The target is a DUF6303 family protein from Streptomyces, and the sequence studied may represent a single domain of it. The binding site is a surface of β-strands and the loops beside them, approached by a helical minibinder of 87 residues.

Target sequence: MNARTLTAQFSSNGGAWRLYVVVPGAPDWPAFRWESTDSVPAVAERRAVLAALGFEPLAGAEWSWTEDSQDPDDDSTPPVLIAALPVREAVPV

Starting binder sequence: MKKVLSASEALDAIIEFLMKEANNPEDRSDVQKLIAKAAAIREKFKTKDYKIAKKIYKKLIKELEKYIKDKNLKISEKIMMILSLSN

All structures and outcomes described here are computed, and none is measured in the laboratory. Each candidate carries one binder mutation and is compared with the reference, the best design up to that point. Contact partners are always target residues.

The first candidate changes lysine 46 to glutamine in helix 2, where the lysine only grazes Pro27 and Asp28. Predicted affinity increases, and this candidate becomes the reference. The glutamine is just as loosely in touch with that loop, so the contacts leave the gain unexplained.

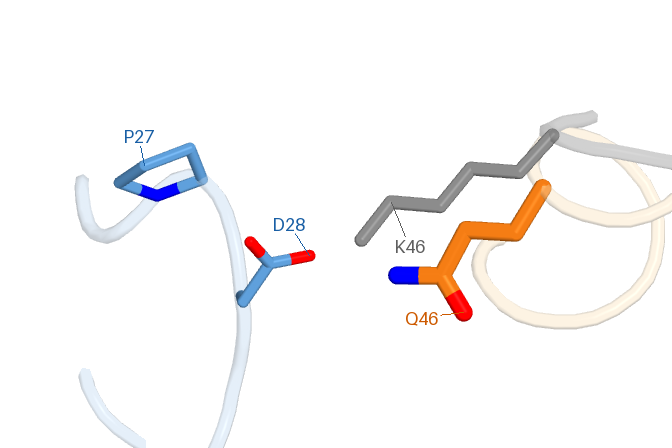
Lysine 46 (gray, overlaid on the new pose) to glutamine (orange), with target residues Pro27 and Asp28 in blue. In every panel, a dashed line is a polar contact in that particular model; the description keeps to bonds found in a majority of the models.

Glutamate 43, also in helix 2, forms salt bridges with Arg18 and Arg33. With the mutation of glutamate 43 to phenylalanine, the modelled interface improves greatly, and the change is retained. The ring packs against Arg18, Tyr20, Trp29 and Ala31, and the pose shifts, bringing binder Asp12 to Pro24 and Gly25. This largely aromatic patch probably rewards burial of a ring more than charge pairing.

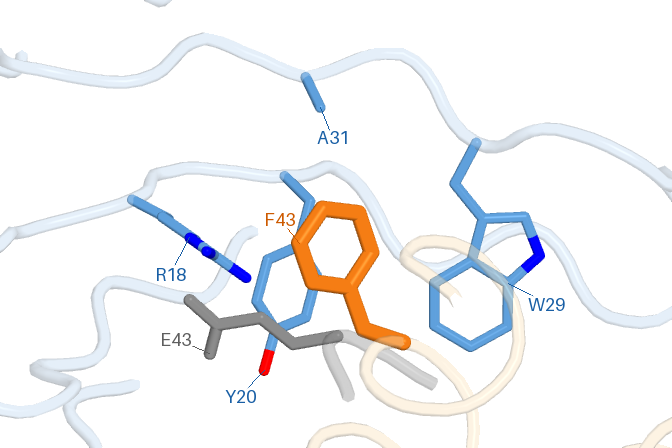
Glutamate 43 to phenylalanine, overlaid in the new pose beside target Arg18, Tyr20, Trp29 and Ala31.

In the new reference, binder Gln46 lies against Asp28 and Trp29 and hydrogen-bonds to the Trp29 backbone. Changing glutamine 46 to alanine gives a candidate that ranks worse. Alanine makes no stable contact, apparently being too short to reach the loop, and it has no side-chain group for the hydrogen bond.

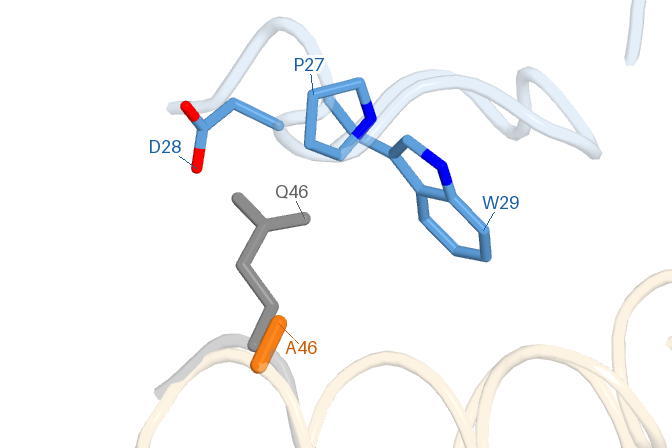
Glutamine 46 to alanine, near target Pro27, Asp28 and Trp29.

The next mutation, isoleucine 52 to alanine, affects a helix 3 residue that rests on Asp71. Predicted affinity decreases sharply. The alanine loses touch with the target, the pose moves, and binder Asp12 leaves Pro24 and Gly25. The bulk of isoleucine may help hold the whole binder in register.

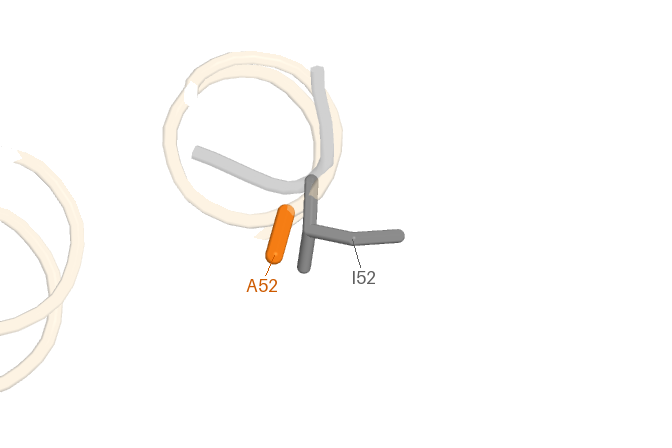
Isoleucine 52 to alanine, overlaid in the new pose, with no target residue near enough to draw.

Alanine 36 in helix 2 makes a backbone hydrogen bond to Gln9. When a candidate changes alanine 36 to tyrosine, the ranking is essentially unchanged. The bond persists and the ring lies on Gln9, Thr66 and Ala84, but binder Lys33 loses Thr66, so one contact may simply replace another.

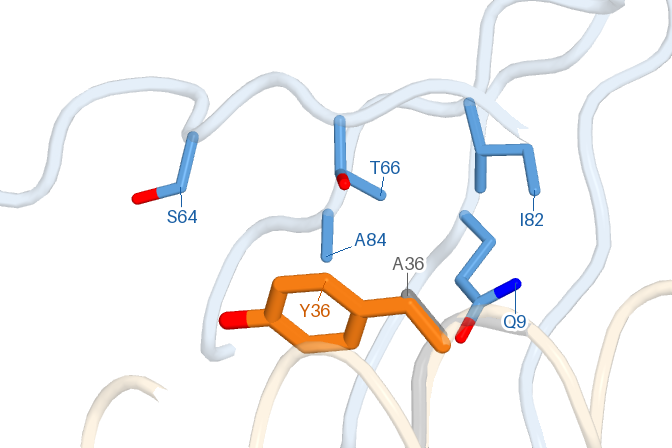
Alanine 36 to tyrosine, among target Gln9, Ser64, Thr66, Ile82 and Ala84.

In helix 1, glutamate 16 to glutamine alters a residue that leans on Pro24. Predicted affinity stays about level. Glutamine keeps the same contact, which suggests that the charge matters little against the proline ring.

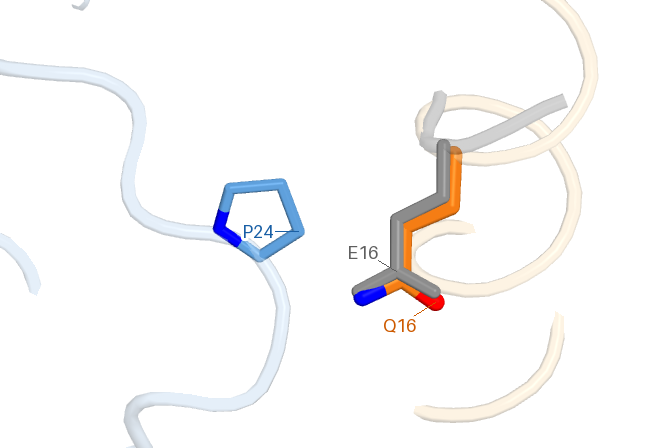
Glutamate 16 to glutamine, next to target Pro24.

One turn earlier, aspartate 12 packs against Pro24 and hydrogen-bonds to the Gly25 backbone. On mutation of aspartate 12 to glutamate, the modelled interaction gets much weaker. The hydrogen bond survives, but both this residue and binder Ile15 lose Pro24. The extra methylene probably prevents the helix from sitting closely against the loop.

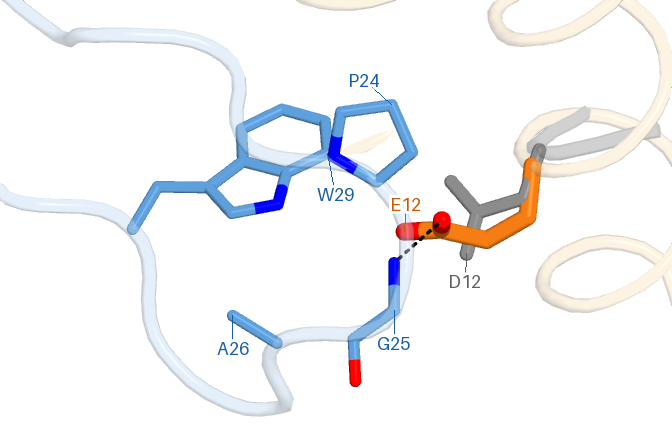
Aspartate 12 to glutamate, with target Pro24, Gly25, Ala26 and Trp29.

Another candidate changes alanine 36 to tryptophan, at the site of the backbone bond to Gln9. It ranks about the same as the reference. The bond remains and the indole spreads over Gln9, Ser64, Thr66 and Ala84. There seems to be room here, but little reward for filling it.

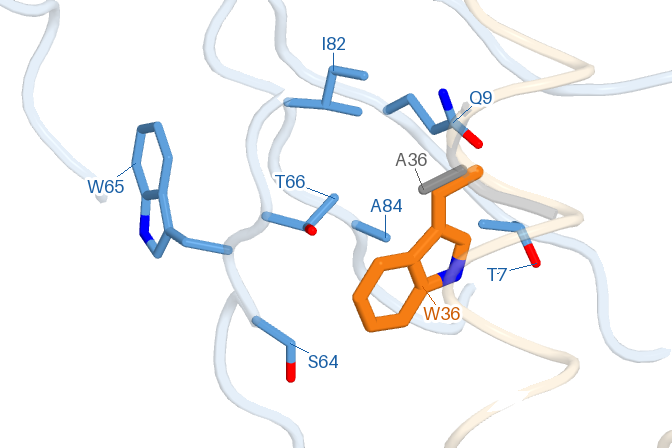
Alanine 36 to tryptophan, with target Thr7, Gln9, Ser64, Trp65, Thr66, Ile82 and Ala84.

The adjacent lysine 37 lies along Thr66 and Asp68. With lysine 37 to isoleucine, the modelled interface deteriorates markedly. Isoleucine finds no lasting partner, the pose shifts, and binder Asp12 and Ile15 come away from Pro24. A branched, nonpolar side chain may lack the reach and polarity that this strand needs.

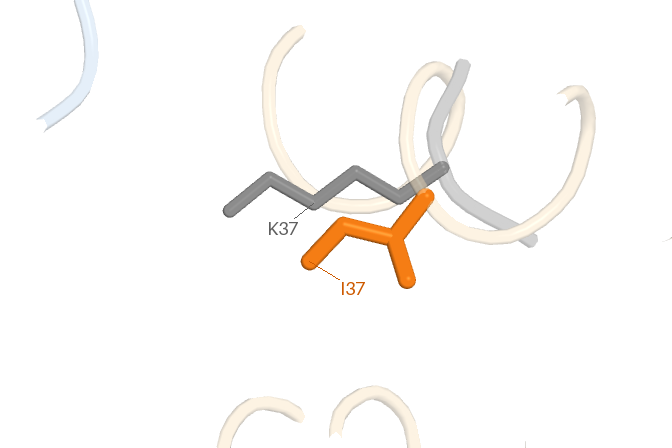
Lysine 37 to isoleucine, overlaid in the new pose, with no target residue within drawing range.

Phenylalanine 43 to tyrosine adds a hydroxyl to the ring that sits against Arg18, Tyr20, Trp29 and Ala31. Predicted affinity is much the same. Tyrosine keeps all these partners, implying that the ring supplies the benefit and the hydroxyl is merely tolerated.

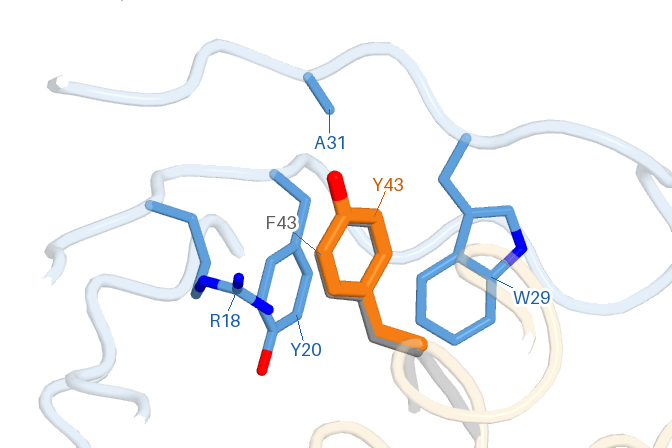
Phenylalanine 43 to tyrosine, against target Arg18, Tyr20, Trp29 and Ala31.

The following candidate changes lysine 37 to alanine, again replacing the side chain on Thr66 and Asp68. Predicted affinity is far lower. Alanine has no persistent contact, and elsewhere binder Ala40 loses Ile82 and binder Gln46 loses its packing on Trp29. Since an unbranched residue also fares poorly, lost reach or polarity is a likelier cause than branching.

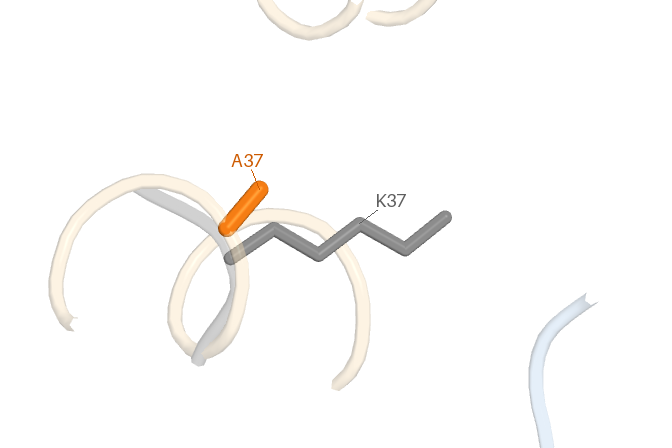
Lysine 37 to alanine, overlaid in the new pose, with no target residue close enough to show.

Lysine 55 in helix 3 forms salt bridges with Asp71 and Asp73 and also touches Pro72. The mutation lysine 55 to leucine leaves the modelled interaction about as strong as before. Leucine does not engage the target, while binder Lys44 gains a hydrogen bond to Asn13. The salt bridges may be worth little in a solvent-exposed loop, or the new bond may offset their loss.

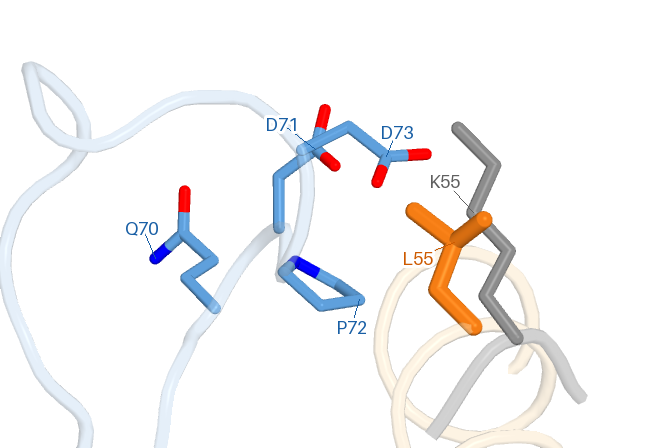
Lysine 55 to leucine, beside target Gln70, Asp71, Pro72 and Asp73.

Alanine 36 to threonine places a small polar side chain on the residue whose backbone bonds to Gln9. The ranking holds steady. Threonine preserves that bond and adds packing on Gln9 and Ile82. As with the aromatic residues, the main chain appears to provide what matters.

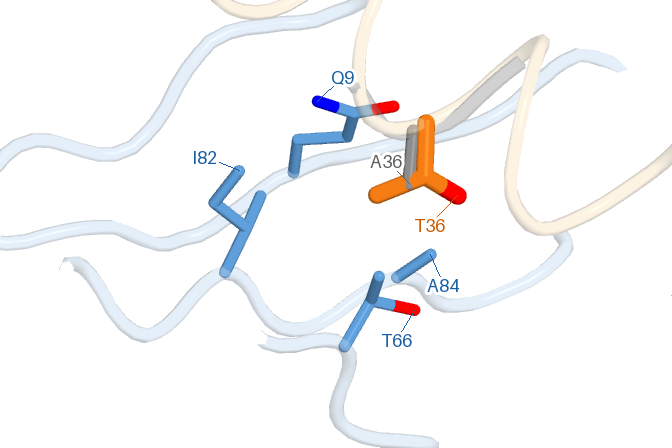
Alanine 36 to threonine, near target Gln9, Thr66, Ile82 and Ala84.

Methionine 19 in helix 1 rests on Pro24. After the change of methionine 19 to glutamine, predicted affinity decreases steeply. Glutamine still touches Pro24, but binder Phe43 loses Ala31, Gln46 loses Asp28 and Ala40 loses Ile82. The local contact does not explain the drop, although a polar amide may disturb the hydrophobic packing that seats the helices.

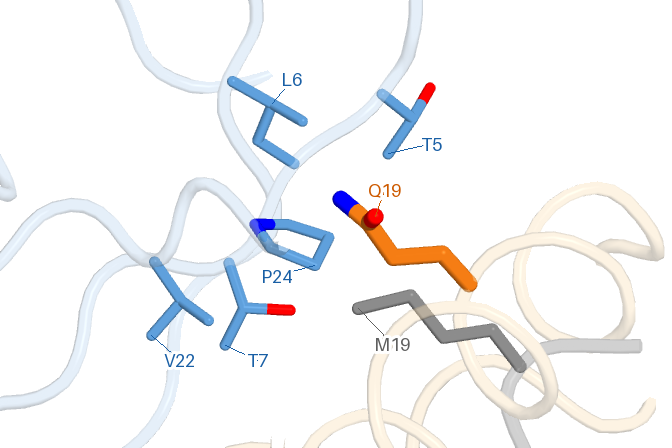
Methionine 19 to glutamine, with target Thr5, Leu6, Thr7, Val22 and Pro24.

Isoleucine 56 in helix 3 merely brushes Asp68, Ser69, Gln70 and Pro72. With isoleucine 56 to methionine, the modelled interaction gets stronger, and this candidate becomes the reference. Methionine packs against Asp68, Gln70 and Val80, probably because its longer, flexible chain spans a gap that isoleucine cannot. Binder Lys44 also gains Asn13 and Val80, and binder Thr47 gains Arg18, although binder Lys55 gives up its salt bridge with Asp73.

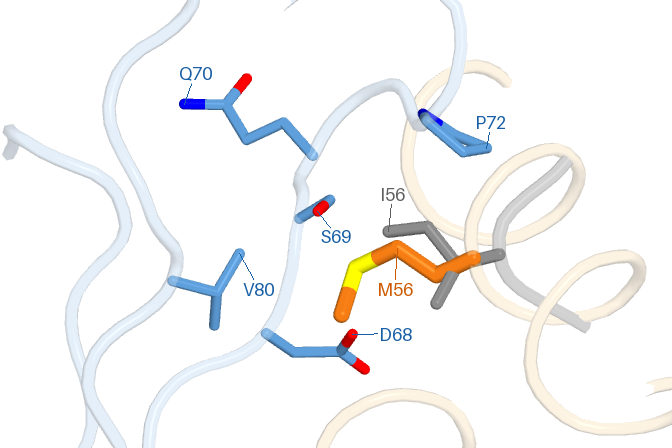
Isoleucine 56 to methionine, among target Asp68, Ser69, Gln70, Pro72 and Val80.

In this reference, lysine 37 lies against Asp68, and lysine 37 to glutamate reverses its charge. Predicted affinity shows no clear change. Glutamate still packs on Asp68 despite the like charges. Taken with isoleucine and alanine, this suggests that the position needs a long polar side chain, which need not be positive.

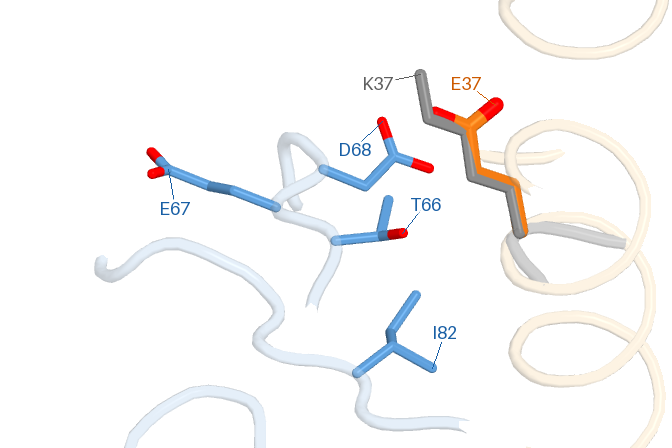
Lysine 37 to glutamate, beside target Thr66, Glu67, Asp68 and Ile82.

The best design overall combines lysine 46 to glutamine, glutamate 43 to phenylalanine and isoleucine 56 to methionine. It ranks far better than the starting binder, and its interface is predicted with confidence.

Final binder sequence: MKKVLSASEALDAIIEFLMKEANNPEDRSDVQKLIAKAAAIRFKFQTKDYKIAKKMYKKLIKELEKYIKDKNLKISEKIMMILSLSN

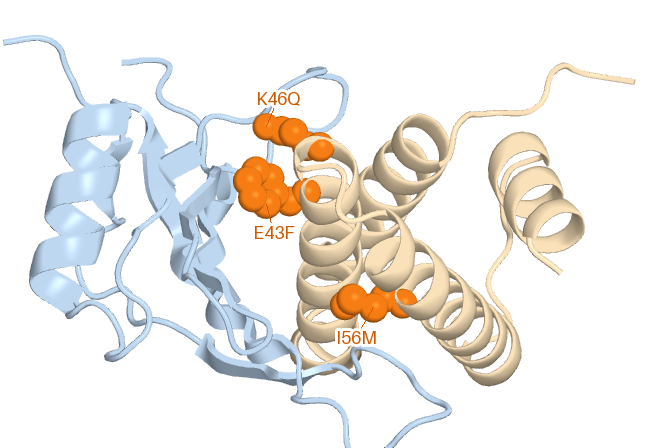
The final complex, with the target in pale blue, the binder in pale orange and the mutated side chains as orange spheres.

Against this target, the predictions favor an aromatic ring, phenylalanine or tyrosine, at binder position 43, set against Arg18, Tyr20, Trp29 and Ala31. Around it, they favor glutamine at 46 for the Trp29 backbone, a short aspartate at 12 and a hydrophobic methionine at 19 for the Pro24 loop, and a long polar residue at 37 for Asp68. Helix 3 does best with the bulk of isoleucine at 52 and the reach of methionine at 56, toward Gln70 and Val80. Binder positions 16, 36 and 55 tolerate the substitutions tried, so extra contacts or salt bridges do not in themselves raise predicted affinity. The changes to avoid are alanine at 37, 46 or 52, isoleucine at 37, glutamine at 19, and glutamate at 12 or 43.